The target was 40S ribosomal protein S15a, whose residues appear below without a prefix: MVKVNILAECLKDLVNAEKMGKKQVLLRPVSKVVLKFLRIMQKNGYIGEFEVIDDHRSKKVVVELIGRINKCGVISPRYDVPLADFEKWTNNILPSRQFGNVVLTTTYGILTHEECRKRHTGGKILGFFY

The starting design was an antibody Fv, with heavy (H:) and light (L:) chains each numbered sequentially: VH: QVQLQESGPGLVAPSQSLSITCTVSGFSLTYYSVNWVRQPPGKGLEWLGMIWSDGDTNYNSALKSRLSISKDNSKSQVFLKMNSLHTDDTARYYCARLVIGIMDYWGQGTTLTVSS VL: DIVLTQSPASLSASVGETVTITCRASGNVYFLLAWYQQKQGKSPQLLVYYVSHLADGVPSRFSGSGSGTQYSLKINSLQPEDFGSYYCQHGLTVPLTFGGGTKLEIK

The two are predicted to dock like this:
């Protein structure tokens, strides 16, 4: 497990750029986890297109910002979220019952809490966005 | 019904080692994490470390060189070991279940005295 | 490490009074802040979690609030069973840390 949290820094940069009203942001370095998190955010309509740029030193990503991000972040300890009481725990984290997304790592990959519920799986919490 | 109960030696000499057992019931260690927290007499709470459902651990960095946390899922037991005890390690030691940043169930604690 | 600074360290109050205990974090802890009650000679008990959610069985005279780095626990109309120590705690990063505690005593 990397002591320096690449995902946390990328999400911090993403939120900061959104707050400043920028139309795009460059994220570097990125990892596979960052790309998967961005894909989930894109699928849920929080960011626009993003393009991976490989310059043979490190991967970079340019992300289109659409003004939908209020907050996003990483919860550093990957807390276990058991299937028992899953809805209680995930609903209590978010601003309201039907607003926002909790992102988990599971045996099915990186999923939102809604996808975890549909698949009847628990997992380890990774972060959130809303 | 969720319960945690600590058991330990009570009195230990300086420079020796501590071993405390937390026995849990009402939940499975394969799905839940457990913390260790201590409280010196008349003082506040100090987080010592945790063990995750998958067996990974994290420790308080100030104590990391002396701490080891392990578990036996089949016996529903979590173990705290601490080496090279000092009189400053005198405290009540608690185990507590951890769910997304909070400690929702605590054991009653066991007192360790480090003396002569 | 995120440091939690509780104030006051001790507080004397009468039954029926309203008191407020504060917890200041050295960095944003988002929703990952909890409050624990510890009566003399007993283990800590979860009181409030995720800033403002009451644990099961906790009376409505308790309330938690705050955001960012500033958090409060308010106890309306103190009862005899409310005297003891109160601790805030964050779960955002390792190490998990507690505030220094607030001892609430009968005046």
């Amino acid at each position: 497990m990397v002591k320096v949290n690449i995902l946390a820094e990328c999400l911090k940069d993403l939120v900061n750029a959104e707050k400043m009203g920028k139309k795009q942001v460059l994220l570097r370095p990125v990892s596979k986890v960052v790309l998967k998190f961005l894909r989930i955010m894109q699928k849920n309509g929080y960011i626009g297109e993003f393009e991976v740029i490989d310059d043979h030193r490190s991967k970079k990503v340019v992300v289109e910002l659409i003004g939908r991000i209020n907050k996003c972040g990483v919860i550093s300890p990957r807390y276990d979220v058991p299937l028992a009481d899953f809805e209680k725990w995930t609903n209590n984290i978010l601003p309201s019952r039907q607003f926002g997304n909790v992102v988990l790592t599971t045996t099915y990959g990186i999923l939102t809490h809604e996808e975890c519920r549909k698949r009847h799986t628990g997992g380890k919490i990774l972060g959130f966005f809303y | 019904q969720v319960q945690l109960q600590e058991s330990g030696p009570g009195l230990v000499a300086p420079s020796q080692s501590l071993s405390i057992t937390c026995t849990v019931s009402g939940f499975s260690l394969t799905y839940y994490s457990v913390n260790w927290v201590r409280q010196p007499p008349g003082k506040g709470l100090e987080w010592l470390g945790m063990i995750w459902s998958d067996g990974d651990t994290n420790y308080n960095s100030a104590l990391k060189s002396r701490l080891s946390i392990s578990k036996d899922n089949s016996k529903s037991q979590v173990f705290l070991k601490m080496n090279s005890l000092h009189t400053d390690d005198t405290a009540r030691y608690y185990c507590a279940r951890l769910v997304i940043g909070i400690m929702d169930y605590w054991g009653q604690g066991t007192t360790l005295t480090v003396s002569s | 490490d995120i440091v939690l600074t509780q104030s006051p360290a001790s507080l004397s109050a009468s039954v029926g009074e309203t008191v407020t205990i504060t917890c200041r974090a050295s960095g944003n802890v988002y929703f990952l802040l909890a409050w624990y009650q510890q009566k003399q000679g007993k283990s800590p008990q979860l009181l409030v979690y995720y800033v403002s959610h009451l644990a099961d069985g906790v009376p409505s005279r308790f309330s938690g609030s705050g955001s960012g780095t500033q958090y409060s626990l308010k106890i309306n109309s103190l009862q005899p069973e409310d005297f003891g120590s109160y601790y805030c705690q964050h779960g955002l990063t390792v190490p998990l840390t507690f505030g220094g505690g607030t001892k609430l005593e009968i005046k």

All structures and effects on binding described here were computed predictions, and none was measured in the laboratory.

## Round 1: L:Tyr30His

The replacement L:Tyr30His, in CDR-L1, was far inferior by the score to the starting design. The tyrosine had rested against Phe128, on a strand of the target, whereas the variant could not be placed with confidence. The smaller, more polar imidazole was presumably a poor partner for that phenyl ring.

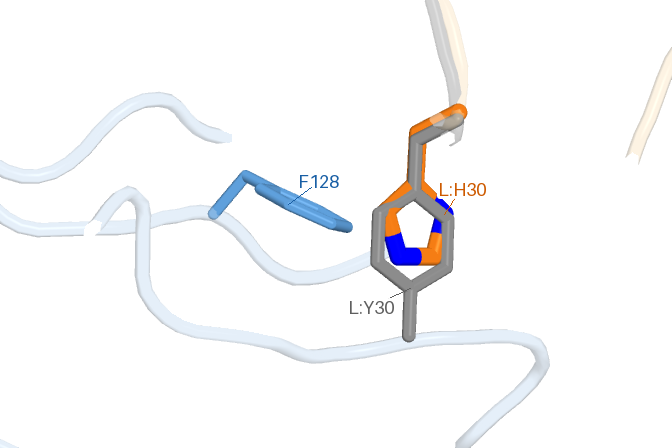
L:Tyr30His near Phe128, overlaid on the earlier pose, with the old side chain gray, the new one orange and target residues blue. In every panel, a dashed line is a polar contact in that particular model; only those that persist from model to model count as bonds in the text.

## Round 2: L:Leu32Ile and L:Val94Pro

Together, L:Leu32Ile and L:Val94Pro scored far below the starting design. L:Leu32 in CDR-L1 had touched Ile75 and L:Val94 in CDR-L3 had touched Pro77, both on one target loop. No reliable binding mode remained. Altered branching or a constrained backbone could have spoiled the fit, but the two effects were not separated.

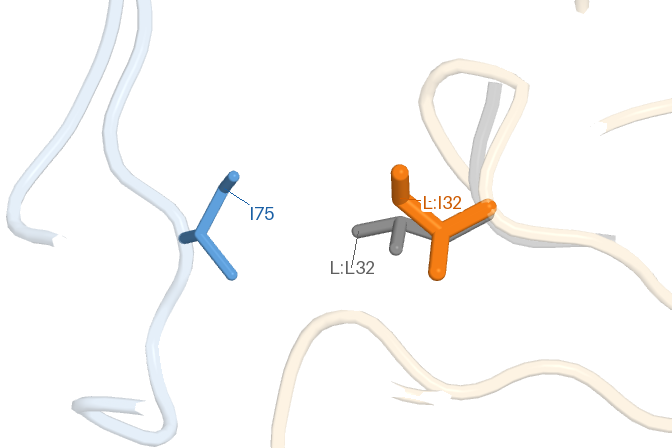
L:Leu32Ile beside Ile75, overlaid on the earlier pose.

## Round 3: H:Ser53Thr and L:His53Ser

The pair H:Ser53Thr and L:His53Ser was superior by the score and became the running best. In CDR-H2, the serine had hydrogen-bonded to Asp80 through both backbone and side chain. Threonine retained one bond and, with its extra methyl group, also packed against the aspartate. In CDR-L2, serine only grazed Asn92, on which histidine had rested.

Elsewhere, H:Val99 gained contact with Pro82 and L:Tyr49 with Trp89, while the H:Ser33 hydrogen bond to Asp80 and the H:Asp54 salt bridge to Lys124 disappeared. Added packing may have outweighed these losses, although this round alone could credit neither replacement.

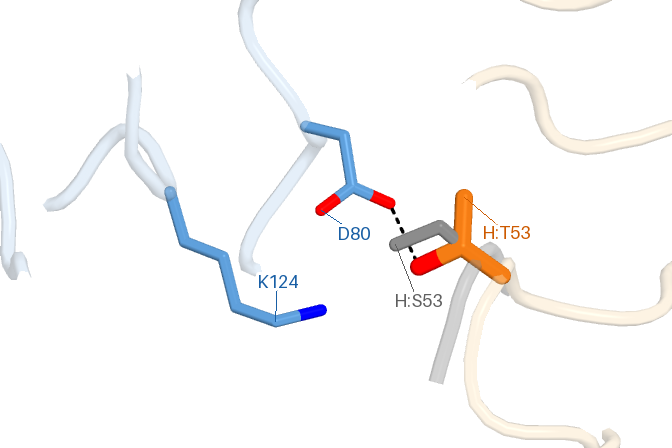
H:Ser53Thr with Asp80 and Lys124.

## Round 4: H:Leu98Pro

H:Leu98Pro, in CDR-H3, proved far inferior to the running best. Leucine had packed against Tyr79, and with proline the model found no convincing complex. Proline has a shorter reach and lacks a backbone NH, so it may have both removed the contact and distorted the loop.

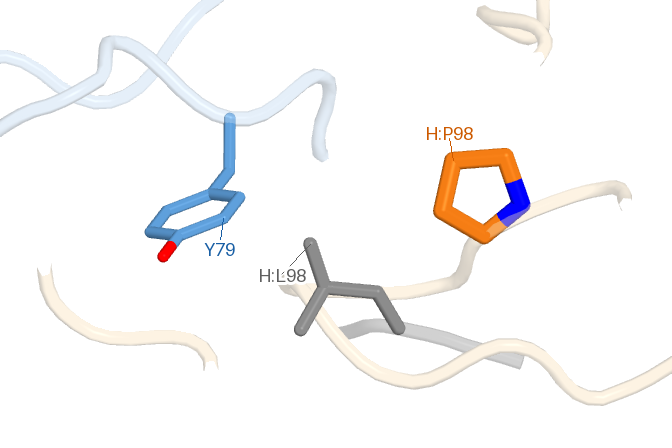
H:Leu98Pro beside Tyr79.

## Round 5: H:Tyr32Lys, L:Tyr49Thr and L:Leu96Ala

Combining H:Tyr32Lys, L:Tyr49Thr and L:Leu96Ala gave a far inferior score. H:Tyr32 in CDR-H1 had covered Pro82, the framework residue L:Tyr49 had met Trp89 and hydrogen-bonded to Asn92, and L:Leu96 in CDR-L3 had brushed Tyr79. The variant's placement was uncertain. Losing two aromatic rings at once was a plausible cause, but no single replacement could be blamed.

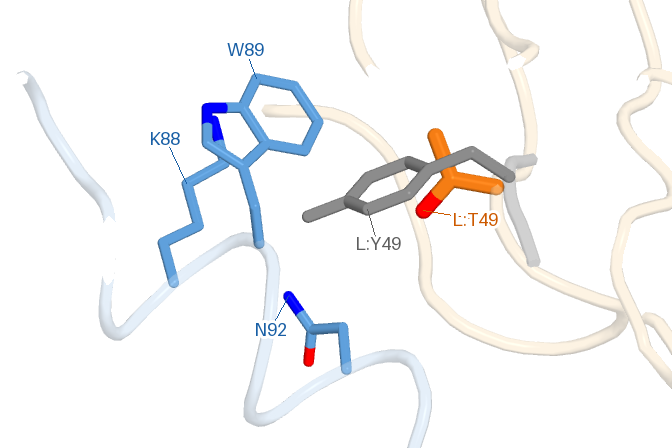
L:Tyr49Thr near Lys88, Trp89 and Asn92, overlaid on the earlier pose.

## Round 6: L:Leu92Phe

By the score, L:Leu92Phe was far inferior to the running best. This CDR-L3 leucine had packed against Ile75 while its main chain hydrogen-bonded to that of Ser76. Phenylalanine yielded no trustworthy pose despite being hydrophobic too, which suggested that a larger side chain fitted poorly where the two backbones met.

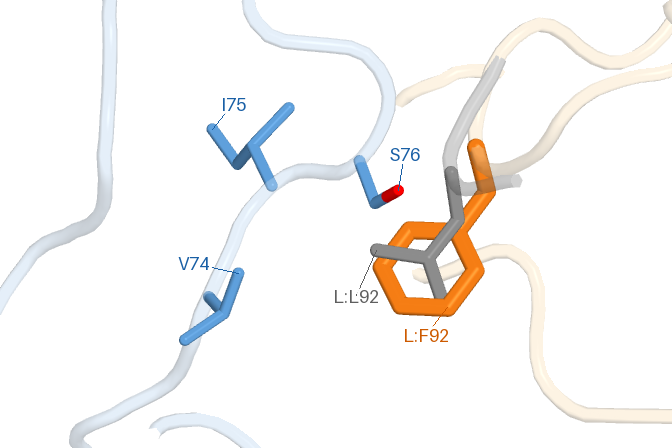
L:Leu92Phe with Val74, Ile75 and Ser76.

## Round 7: H:Thr53Ser

The reversion H:Thr53Ser was inferior by the score, and threonine was kept. Serine recovered the backbone hydrogen bond to Asp80, and the H:Ser33 bond and H:Asp54 salt bridge returned. However, this position no longer packed against Asp80, and L:Leu92 lost Ile75. The comparison isolated a benefit of threonine and suggested that close packing mattered more here than additional polar bonds.

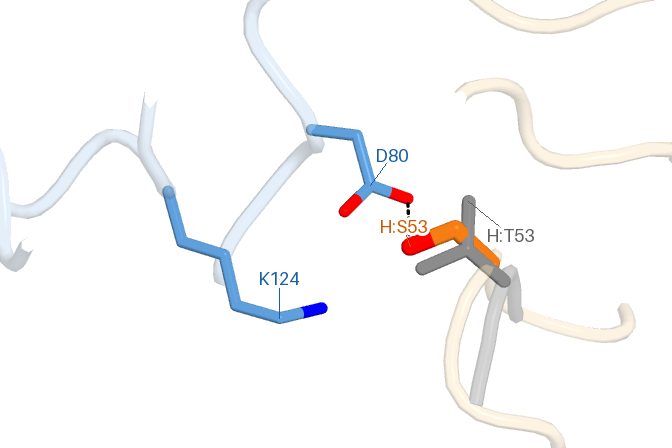
H:Thr53Ser with Asp80 and Lys124.

## Round 8: H:Tyr32Asn, H:Trp52Leu and L:Ser53Asn

The variant carrying H:Tyr32Asn, H:Trp52Leu and L:Ser53Asn scored below the running best. Asparagine at H:32 gave up Pro82 and found no stable partner. In CDR-H2, tryptophan had spanned Pro77, Arg78 and Tyr79, whereas leucine reached only Pro77. L:Asn53, like serine, scarcely met Asn92.

The binder also shifted. H:Met50 reached Pro77, the H:Gly101 backbone bonded to Tyr79 and the Lys124 salt bridge returned, but H:Val99 lost Pro82 and H:Ile100 lost Val81 and Ile93. Reduced nonpolar coverage may explain the combined result.

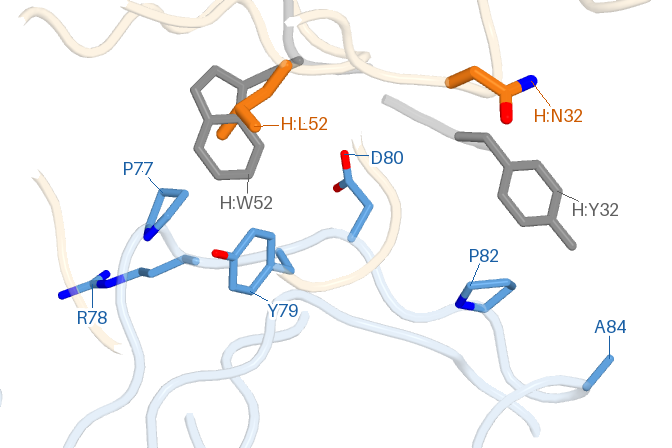
H:Trp52Leu and H:Tyr32Asn with Pro77 through Asp80, Pro82 and Ala84.

## Round 9: L:Tyr49Arg

L:Tyr49Arg was far inferior by the score. The tyrosine had lain against Trp89 and Asn92 on a target helix, and the arginine variant could not be docked reliably. A flexible, charged side chain probably substituted poorly for the ring, especially with the positive Lys88 nearby.

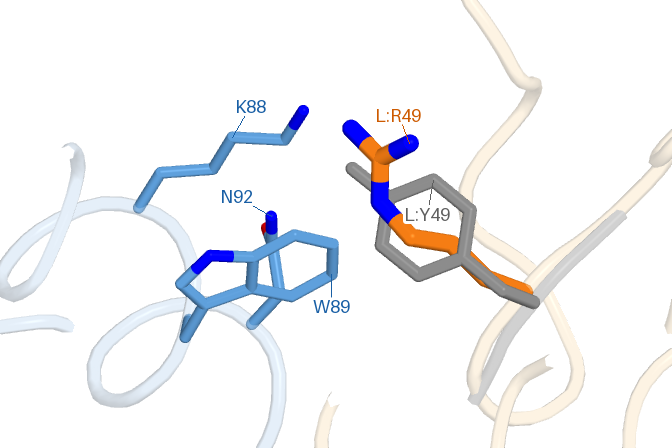
L:Tyr49Arg near Lys88, Trp89 and Asn92, overlaid on the earlier pose.

## Round 10: H:Trp52Phe

H:Trp52Phe was far superior by the score and became the running best. Phenylalanine kept the contacts with Arg78 and Tyr79 but released Pro77. H:Met50 now packed against both Pro77 and Tyr79, and H:Ser33 regained its hydrogen bond to Asp80. The smaller ring apparently preserved an aromatic face while letting its neighbours approach the target loop.

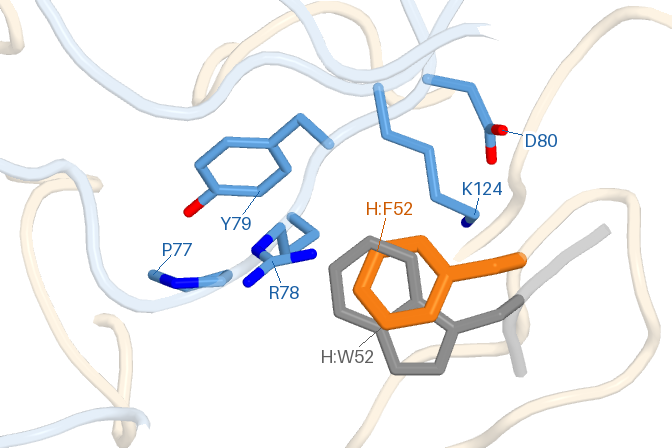
H:Trp52Phe with Pro77 through Asp80 and Lys124.

## Round 11: H:Ser33Gln

H:Ser33Gln, in CDR-H1, scored about level with the running best and was not retained. Serine had hydrogen-bonded to Asp80, while the longer glutamine bonded to that residue's backbone and packed against it and Tyr79. The additional contact brought no clear predicted gain.

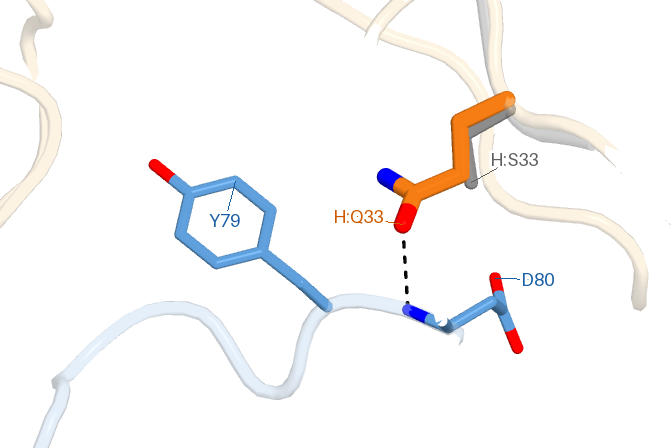
H:Ser33Gln with Tyr79 and Asp80.

## Round 12: L:Tyr49Phe

L:Tyr49Phe left the score essentially unchanged, so tyrosine stayed. The ring still met Trp89 and Asn92, but without the hydroxyl it no longer hydrogen-bonded to Asn92. L:Ser53 supplied such a bond instead, and H:Phe52 lost Arg78. Set beside the arginine result, this implied that the ring mattered and the hydroxyl was dispensable.

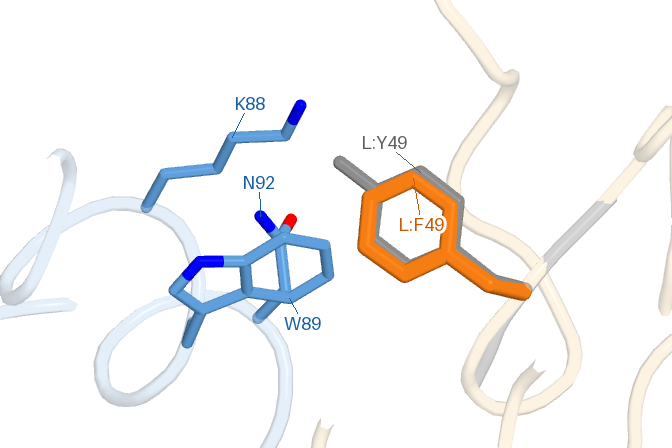
L:Tyr49Phe with Lys88, Trp89 and Asn92.

## Round 13: H:Thr53Tyr and L:Leu92Arg

H:Thr53Tyr with L:Leu92Arg was far inferior to the running best. Tyrosine kept the packing and the backbone bond that threonine by then made with Asp80, but lost the side-chain bond. Arginine preserved the main-chain link to Ser76 and exchanged packing on Ile75 for a hydrogen bond to the Val74 backbone. L:Thr93 also lost Ser76. Both larger side chains may have fitted poorly, though their contributions were not resolved.

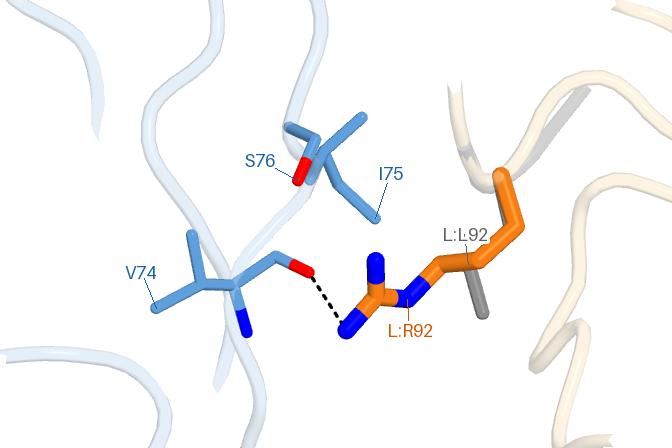
L:Leu92Arg with Val74, Ile75 and Ser76.

## Round 14: H:Val99Ile, L:Tyr30Arg and L:Thr93Val

The score for H:Val99Ile, L:Tyr30Arg and L:Thr93Val together was inferior to that of the running best. In CDR-H3, isoleucine kept valine's contacts with Pro82 and Trp89. Arginine abandoned Phe128 and only brushed Tyr130, while L:Val93 skimmed Ser76 and Pro77 where threonine had packed against Ser76. L:Leu92 lost both Ile75 and its main-chain bond, and H:Phe52 lost Arg78. These changes pointed, without proof, to a loosened light-chain interface.

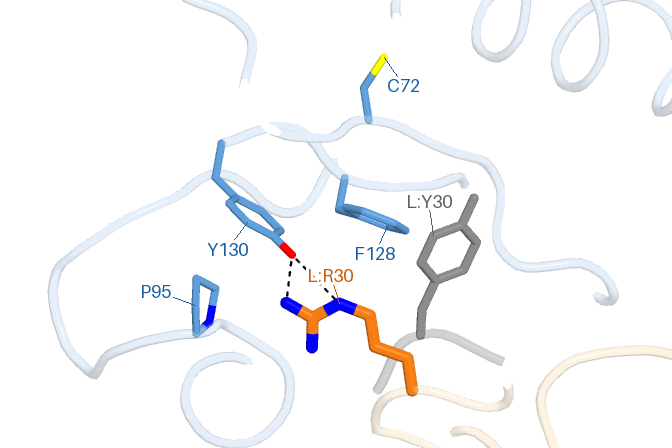
L:Tyr30Arg with Cys72, Pro95, Phe128 and Tyr130.

## Round 15: H:Ser33Gln, H:Phe52Tyr and L:Ser53His

The combination of H:Ser33Gln, H:Phe52Tyr and L:Ser53His was superior by the score and was carried forward. Glutamine again packed against Tyr79 and Asp80 and bonded to the Asp80 backbone. Tyrosine kept Arg78 but relinquished Tyr79, and histidine restored the packing on Asn92 that serine had lacked. Since glutamine alone had been neutral, the gain presumably involved one or both of the other replacements, possibly in concert with it.

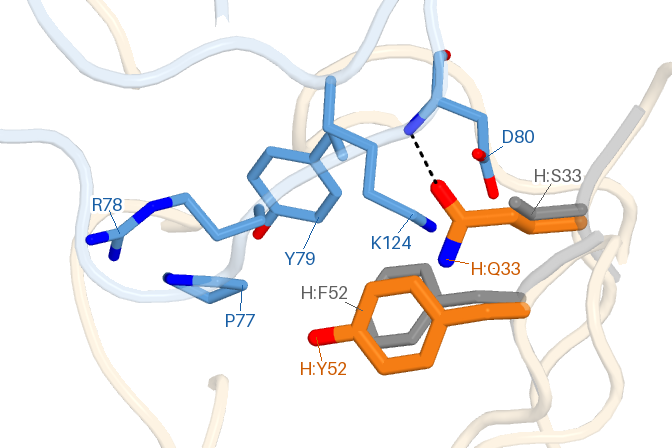
H:Phe52Tyr and H:Ser33Gln with Pro77 through Asp80 and Lys124.

## The resulting design and the target's preferences

The best design came from round 15. It differed from the start by H:Ser33Gln, H:Trp52Tyr and H:Ser53Thr, was far superior to it by the score, and had a confidently predicted interface.

Its sequence was: VH: QVQLQESGPGLVAPSQSLSITCTVSGFSLTYYQVNWVRQPPGKGLEWLGMIYTDGDTNYNSALKSRLSISKDNSKSQVFLKMNSLHTDDTARYYCARLVIGIMDYWGQGTTLTVSS VL: DIVLTQSPASLSASVGETVTITCRASGNVYFLLAWYQQKQGKSPQLLVYYVSHLADGVPSRFSGSGSGTQYSLKINSLQPEDFGSYYCQHGLTVPLTFGGGTKLEIK

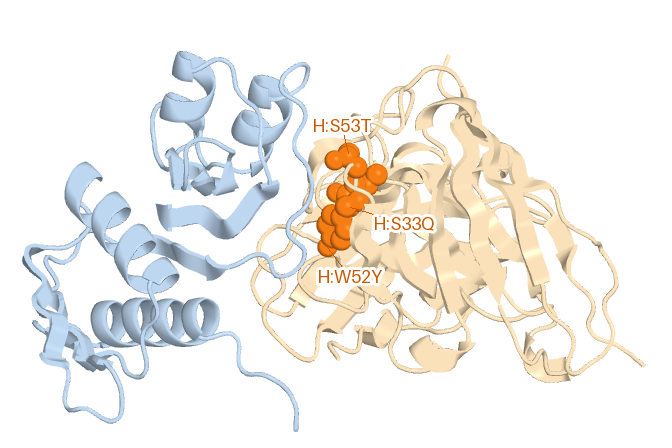
The whole final complex, with the target pale blue, the binder pale orange and side chains that differ from the start as orange spheres.

The predictions favored close coverage of the target loop from Ile75 to Pro82. This meant threonine at H:53 against Asp80, serine or glutamine at H:33, and a single aromatic ring at H:52, with H:Met50 beside it. Leucine suited H:98 against Tyr79 and L:92 against Ile75, where a main-chain bond to Ser76 also formed. Around this loop, the modelled interface drew on tyrosines at L:30 for Phe128 and H:32 for Pro82, and on aliphatic CDR-H3 residues for Tyr79, Val81 and Trp89. An aromatic ring was preferred at L:49, although it made no clear contact in the final model.

The predictions disfavored histidine at L:30, arginine at L:49, phenylalanine at L:92 and proline at H:98. Evidence against other changes at L:30 and L:92, and against removing the H:32 ring, came only from combined replacements. Extra hydrogen bonds or the Lys124 salt bridge did not ensure a better design when packing was lost.